Side-chain swaps in a nanobody against the ribonuclease P protein component

The target was the protein component of ribonuclease P, the enzyme that trims the 5′ leader from precursor tRNA. The site spanned several strands, their adjoining loops and the end of a helix.

Target sequence: MLPAANRMRRSDEFARTFRRGTRRGTRRLVVHAATTDAGEPPRVGFVVSKAVGGAVVRNRVKRRLRAVLMHRVTDLLPGTLVVVRALPPSANATSAELERDVDGSLTSLGLRAKVVPAR

Starting nanobody: QVQLQESGGGLVQPGGSLRLSCAASGFTFSKSQMNWVRQAPEKGLEWVSAISSDGSSMYYKDSVKGRFTVSRDNAKNTLYLQMNSLKPEDAAQYYCAKIQQTKKKIKLYRGQGTQVTVSS

Folding the sequences together gives this model.
């Protein structure tokens, strides 16, 4: 479960992220990102449309994406808003596929802090 | 072009203090939020602190709250980090950073960094 400080809950933050954000996606999901004027911790939200499936399927996809982001939230840049929007093909994706999709999209957006390679 | 130059690092004993400075140029400093980030050996880049463009809001990673103080002087285009009660786990290369959203991605600008070493 994401820490409370990293959870996006307000509808205006979702709307701002969609309206003003930069996006990257795969066939299974789209990541939207926007900056704030302050350097507060990153906040992450999830949108799983009804087109993905019934309630059980949507809840499963959302849970998997939340788990993926929980292990990455500390690597995200401060002062950012991030929304992961699931598309219908995510219903049949493995956790590994969703993980690769999220990682690739976050990297392409420049949201991950650089990591010094292990020596 | 954005230029950031950090200074003020060094070697201190546990419990010691350092004050880092960052000289900024190539952008309107007074209209930009600023950040301190750090990187320890074999670790990823870790966010430490942020300050709003006018200096009215300051944010800290939980592990440094009460020990570190971020500040800025917009007349001098300079960002500061006062680090008190330093611990071995604070040892890292420290960078000041500007985060900017472009149409294509979110870009982090930083300087070369300044090394903070904490040892007894």

All structures and binding effects described here were computed, and none was measured. Residues are numbered sequentially along each chain, without an antibody numbering scheme.

In the starting model, CDR3 made most of the contacts. Its Ile99 lay against target Leu77 and Pro78, Gln101 hydrogen-bonded to target Arg20, Thr22 and Thr35, and Ile106 nestled among target Ala33, Thr35 and Leu111. Binder Gln33, Ala50 and Tyr59 met the target's Ala38–Glu40 loop. Each mutant was made from the best design so far and compared with it.

1. The CDR2 swap p.Ala50Leu was predicted to impair binding. The alanine had rested against target Gly39, and with leucine the nanobody could not be placed reliably. There may have been too little room beside the loop for a larger side chain.

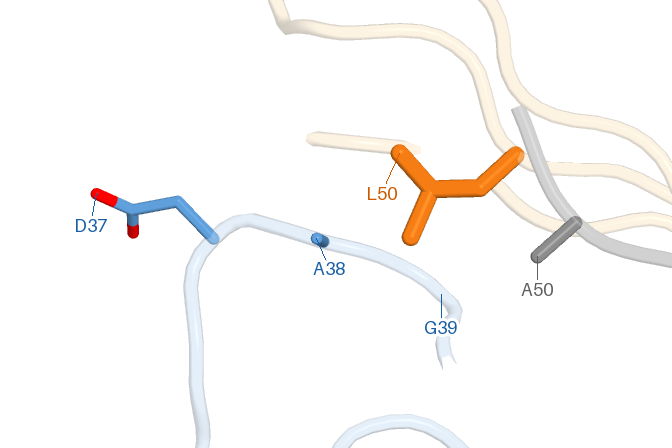
The p.Ala50Leu swap near target Asp37, Ala38 and Gly39, with the old side chain gray, the new one orange and target residues blue. Here and below, any dashes link polar atoms that lie close in one sampled model; the text follows the consensus of the predictions, so the two can differ.

2. Pairing CDR2 and CDR3 swaps in p.Tyr59Trp/p.Lys105Arg was predicted to be neutral. Tryptophan covered target Ala38 and Gly39 where tyrosine had covered Gly39 and Glu40, while arginine kept the contact with target Leu109. Binder Trp47 gained target Gly39 and binder Ile99 lost target Leu77, suggesting an even trade. Neither swap was kept.

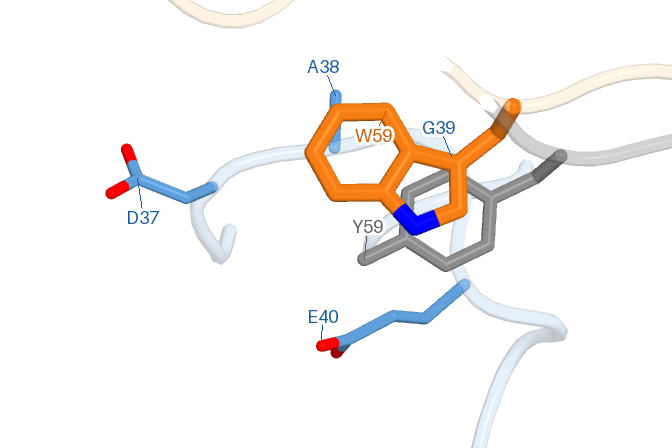
The p.Tyr59Trp swap beside target Asp37 through Glu40.

3. The mutant p.Ala50Gln/p.Lys105Thr was expected to hurt. The original residues had touched target Gly39 and Leu109, respectively, and no dependable pose emerged after the change. Crowding at binder position 50 would fit the leucine result, although the threonine could also have contributed.

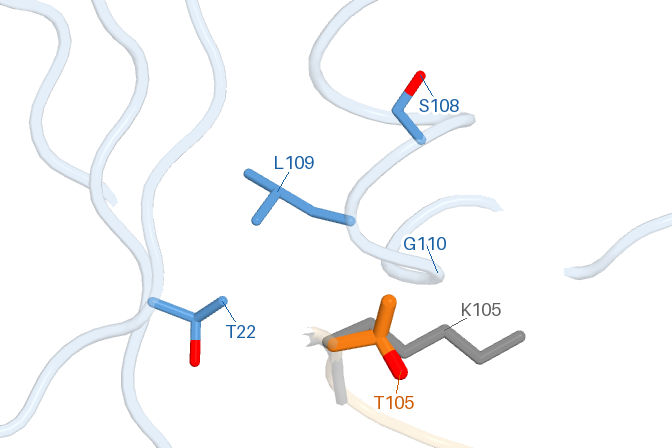
The p.Lys105Thr swap with target Thr22, Ser108, Leu109 and Gly110.

4. In CDR3, p.Lys103His/p.Ile106Tyr was predicted to destabilize the complex severely. Lys103 had only grazed target Thr22, whereas Ile106 had occupied a largely nonpolar patch and shared a backbone hydrogen bond with target Leu109. The mutant's placement was uncertain. A poorly accommodated tyrosine hydroxyl was one possible cause, but the swaps were not separated.

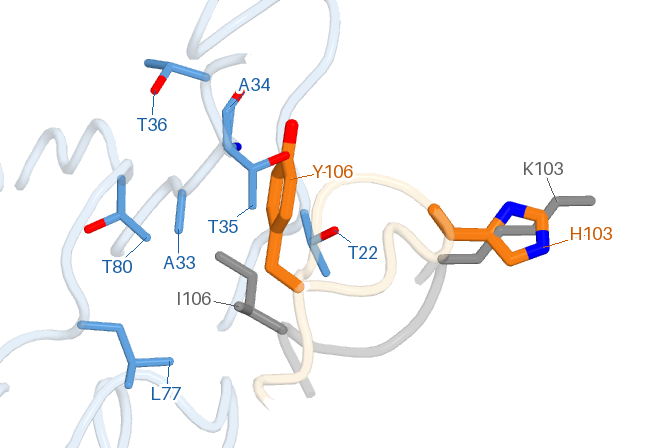
The p.Lys103His/p.Ile106Tyr mutant laid onto the earlier pose, near target Thr22, Ala33, Thr35 and Leu77.

5. No appreciable change in binding was predicted for p.Lys104Trp, which was not retained. This CDR3 position hydrogen-bonded to target Arg24 through its backbone both before and after, which probably explained why such a different side chain mattered so little.

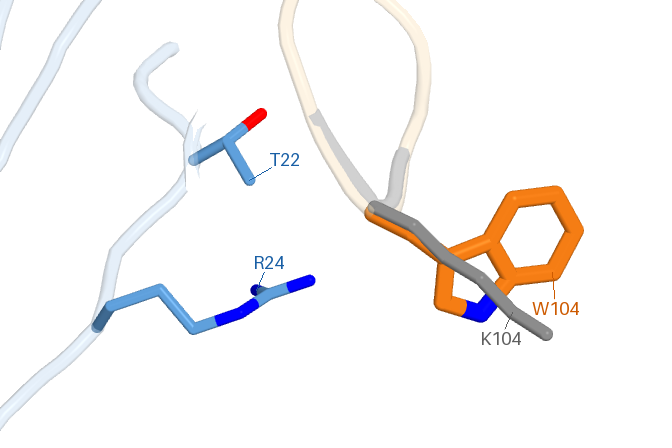
The p.Lys104Trp swap with target Thr22 and Arg24.

6. The CDR3 pair p.Thr102Ser/p.Ile106Val was expected to hurt badly. Thr102 had offered a backbone hydrogen bond to target Thr22, and Ile106 had fitted against target Ala33, Thr35 and Leu111. Each swap removed just one carbon, yet no convincing pose remained. Valine may have underfilled the patch, though a cost from serine could not be excluded.

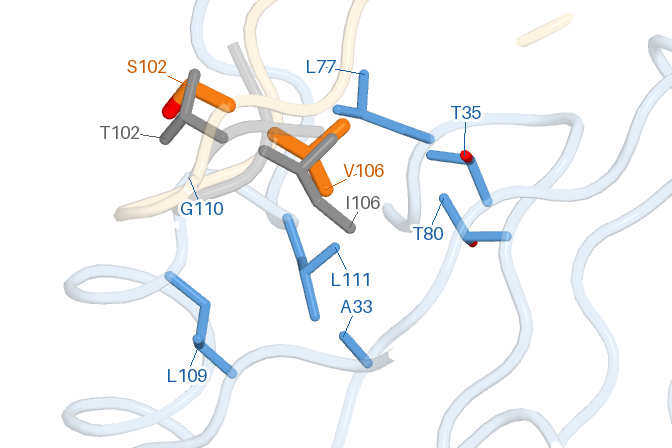
The p.Thr102Ser/p.Ile106Val swaps with target Ala33, Thr35, Leu109 and Leu111.

7. On its own, p.Thr102Tyr was predicted to be deleterious. The threonine's bond to target Thr22 had used backbone atoms that tyrosine also has, and the mutant gave no trustworthy pose. The contacts therefore did not explain the loss.

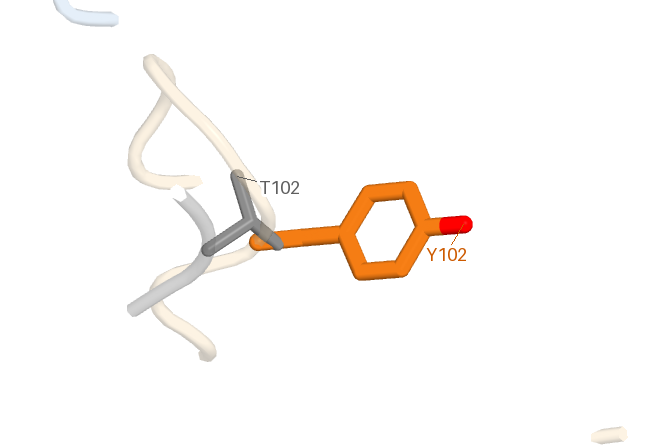
The p.Thr102Tyr swap, with no target residue close enough to draw.

8. A large impairment of binding was predicted for p.Lys105Asn/p.Ile106Tyr. Both original residues had engaged target Leu109, one by packing and the other through the backbone, and the new arrangement could not be established. This second steep loss with Tyr106 cast further suspicion on the tyrosine without isolating it.

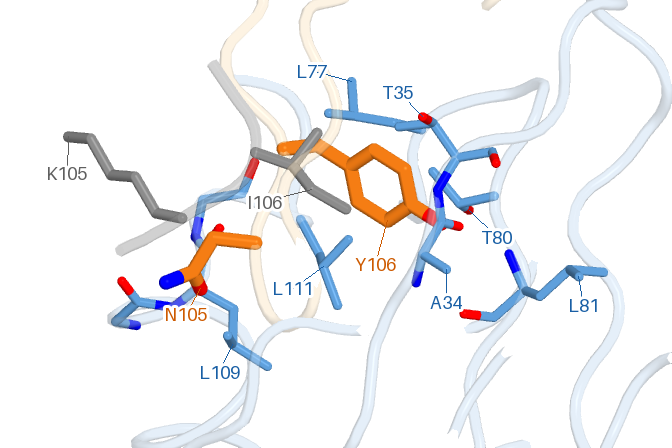
The p.Lys105Asn/p.Ile106Tyr mutant overlaid on the earlier pose, near target Thr35, Leu77, Leu109 and Leu111.

9. The combination p.Tyr59Glu/p.Lys105Val was predicted to destabilize the complex. Tyr59 had lain over target Gly39 and Glu40, and Lys105 against target Leu109, but the mutant had no well-defined pose. Replacing the ring with a carboxylate may have sacrificed packing and repelled target Glu40. The valine's share was unknown.

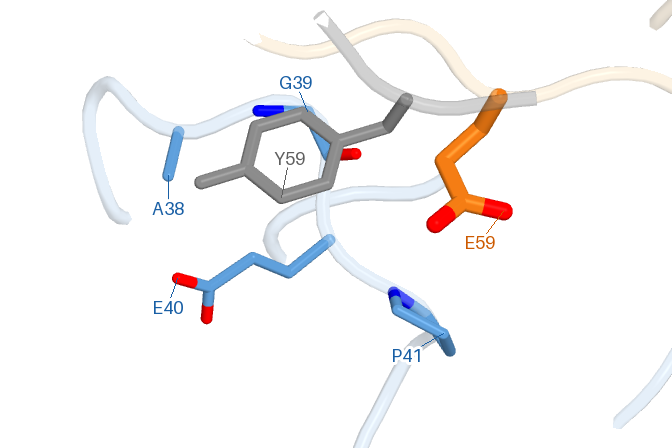
The p.Tyr59Glu swap beside target Ala38 through Pro41.

10. Near the start of CDR3, p.Ile99Leu was predicted to improve binding. Isoleucine had contacted target Leu77 and Pro78, whereas leucine bridged target Thr35 and Leu77, and binder Ile106 additionally reached target Ala34. Moving the branch one carbon outward apparently gave a better fit at the same size and hydrophobicity. This became the best design so far.

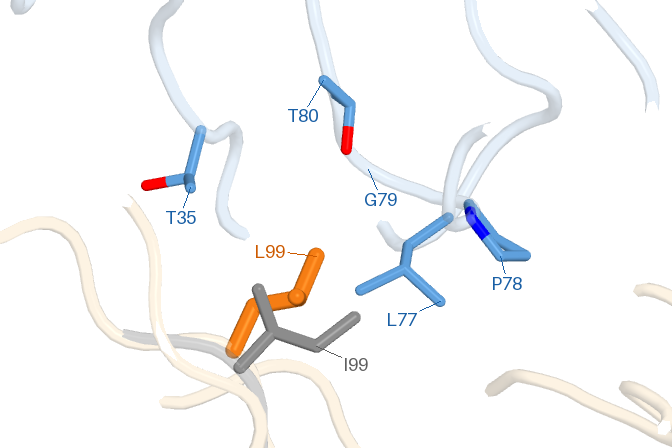
The p.Ile99Leu swap among target Thr35, Leu77 and Pro78.

11. The mutant p.Lys104Glu/p.Leu108Val was expected neither to help nor to hurt. Glu104 preserved the backbone bond to target Arg24. Val108, late in CDR3, stayed against target Leu77, touched target Val115 and formed a backbone hydrogen bond with target Val116. The extra contacts brought no clear predicted advantage, and the pair was set aside.

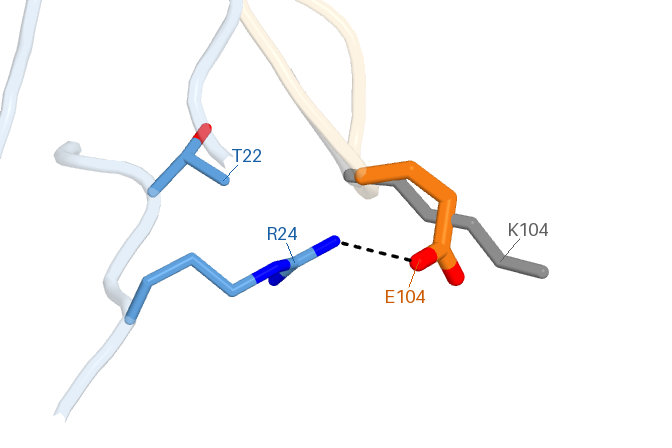
The p.Lys104Glu swap near target Thr22 and Arg24.

12. With p.Lys105Gly/p.Ile106Phe, predicted binding stayed about the same. Glycine only brushed target Leu109, against which lysine had packed, while phenylalanine retained isoleucine's contacts and added its own packing on that leucine. The patch could evidently accept a nonpolar ring, at least with binder Gly105 and Leu99 present, so bulk alone was an unconvincing explanation for the tyrosine results. The swaps were not carried forward.

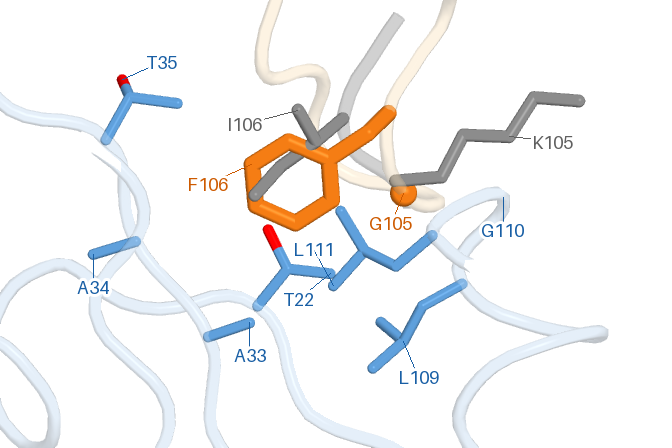
The p.Lys105Gly/p.Ile106Phe swaps with target Ala33, Ala34, Thr35, Leu109 and Leu111.

13. Taken alone, p.Lys104Glu was predicted to be neutral and was not kept. The backbone bond to target Arg24 persisted, with no evident reward for placing an acid near that arginine. Binder framework residues Leu4 and Leu45 picked up target Ala118 and Val115, respectively. Binder Leu108 also formed the backbone bond with target Val116, which therefore did not require valine at 108.

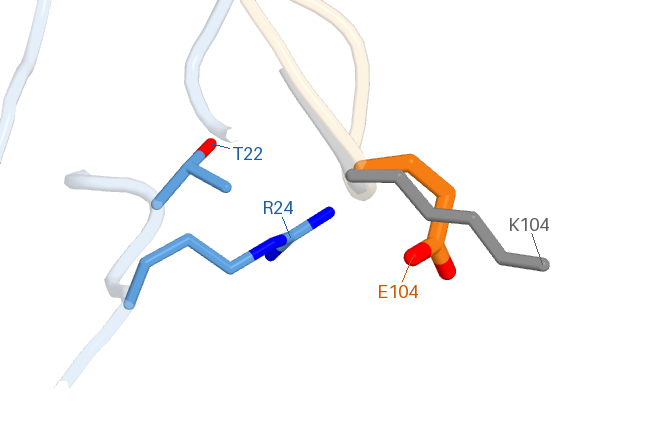
The p.Lys104Glu swap alongside target Thr22 and Arg24.

14. The pair p.Ser53His/p.Ile106Arg was predicted to be strongly deleterious. Ser53 in CDR2 had shared a backbone hydrogen bond with target Asp37, and Ile106 had lain between target Leu111 and the Ala33–Thr35 strand. No reliable complex was obtained. Burying a charge in that patch seemed the likeliest problem, although histidine may have added to it.

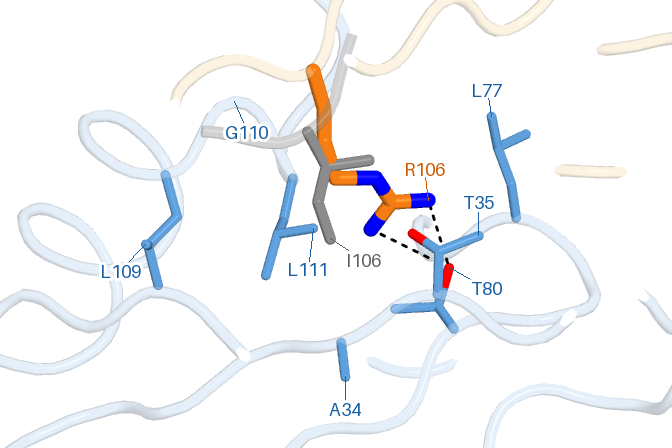
The p.Ile106Arg swap among target Thr35, Leu77, Leu109 and Leu111.

15. Binding was predicted to be impaired by p.Ile51Tyr/p.Leu108Ser. Ile51 in CDR2 had scarcely reached target Ala38, and tyrosine found no lasting contact. Ser108 made the backbone bond with target Val116 but gave up packing on target Leu77, while binder Gln101 gained a hydrogen bond to target Thr35. The lost nonpolar contact may have outweighed these bonds, or tyrosine may have disturbed CDR2.

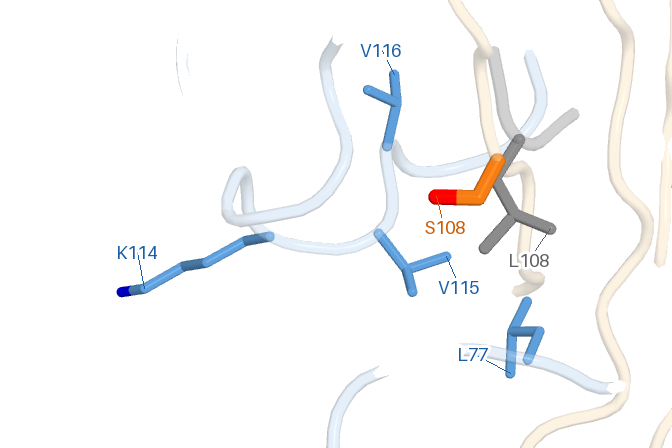
The p.Leu108Ser swap with target Leu77, Lys114, Val115 and Val116.

16. The CDR1 and CDR3 swaps p.Gln33Ala/p.Gln101Thr were expected to help. Binder Gln33 had by then rested on target Asp37 and Gly39, and alanine kept only the former. Thr101 gave up glutamine's hydrogen bonds to target Arg20 and Thr22 and its contact with target Ala34. Instead it lay against target Gly21 and Thr22 and bonded to both the backbone and side chain of target Thr35. The backbone bond to target Thr22 passed from binder Thr102 to Lys103. Shorter side chains may have seated the loops better, though neither swap could be credited alone. Both joined Leu99 in the best design so far.

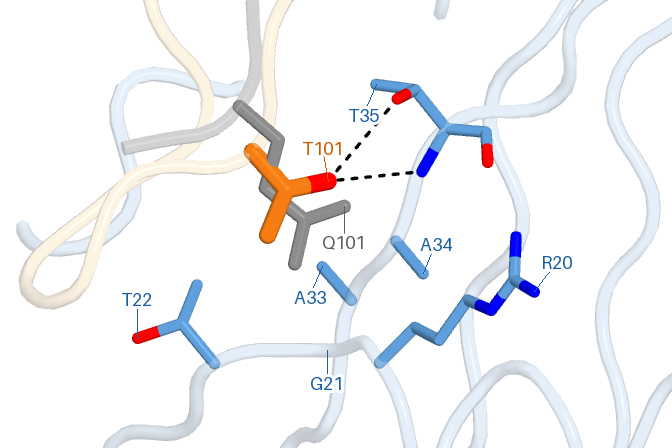
The p.Gln101Thr swap with target Arg20 through Thr22 and Ala33 through Thr35.

17. The mutant p.Tyr59Leu/p.Lys105Gln was predicted to stabilize the complex. Tyr59 had spanned target Gly39, Glu40 and Pro41, and leucine exchanged the Gly39 contact for target Pro78. Gln105 touched target Leu109 just as lysine had. An aliphatic side chain against two prolines offered a plausible explanation, although removing the lysine's charge could also have mattered. Both swaps were kept.

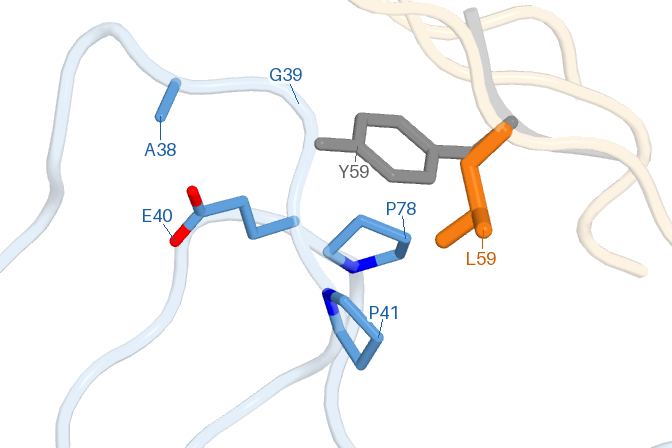
The p.Tyr59Leu swap near target Gly39, Glu40, Pro41 and Pro78.

The best design overall carried p.Gln33Ala/p.Tyr59Leu/p.Ile99Leu/p.Gln101Thr/p.Lys105Gln. It was predicted to bind far better than the starting nanobody, and its interface was modelled with confidence.

Final nanobody: QVQLQESGGGLVQPGGSLRLSCAASGFTFSKSAMNWVRQAPEKGLEWVSAISSDGSSMLYKDSVKGRFTVSRDNAKNTLYLQMNSLKPEDAAQYYCAKLQTTKKQIKLYRGQGTQVTVSS

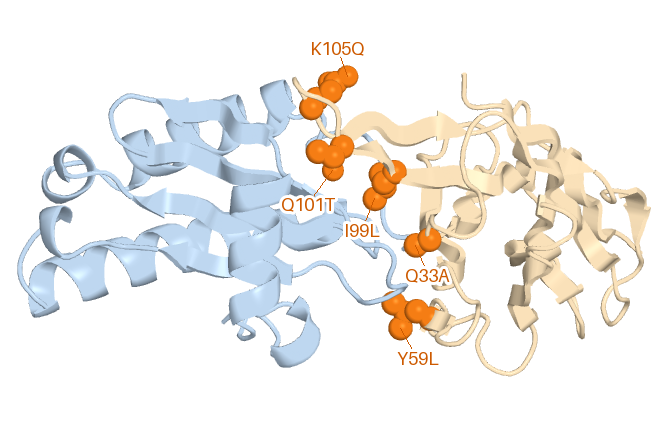
The final complex, with the target pale blue, the binder pale orange and side chains that differ from the start as orange spheres.

Against this target, the predictions favored a nonpolar core in the binder's CDR3: leucine at 99 against target Thr35 and Leu77, isoleucine at 106 between the target's Ala33–Thr35 strand and Leu111, and an aliphatic residue at 108 on target Leu77. Phenylalanine at 106 was tolerated alongside Gly105. Around that core they favored compact binder residues, namely alanine at 50 and the pair Ala33 and Thr101, as well as Leu59 against the target's prolines, tested together with Gln105. Binder framework Trp47 covered target Leu77 and Pro78, and the backbones of binder residues 45, 53, 103 and 106 supplied hydrogen bonds. Position 104 accepted basic, acidic and aromatic side chains alike.

The predictions disfavored leucine at binder position 50 and tyrosine at 102. On the less certain evidence of paired swaps, they also argued against glutamine at 50, an acid at 59, serine at 108 and, above all, a smaller, hydroxyl-bearing or charged side chain at 106.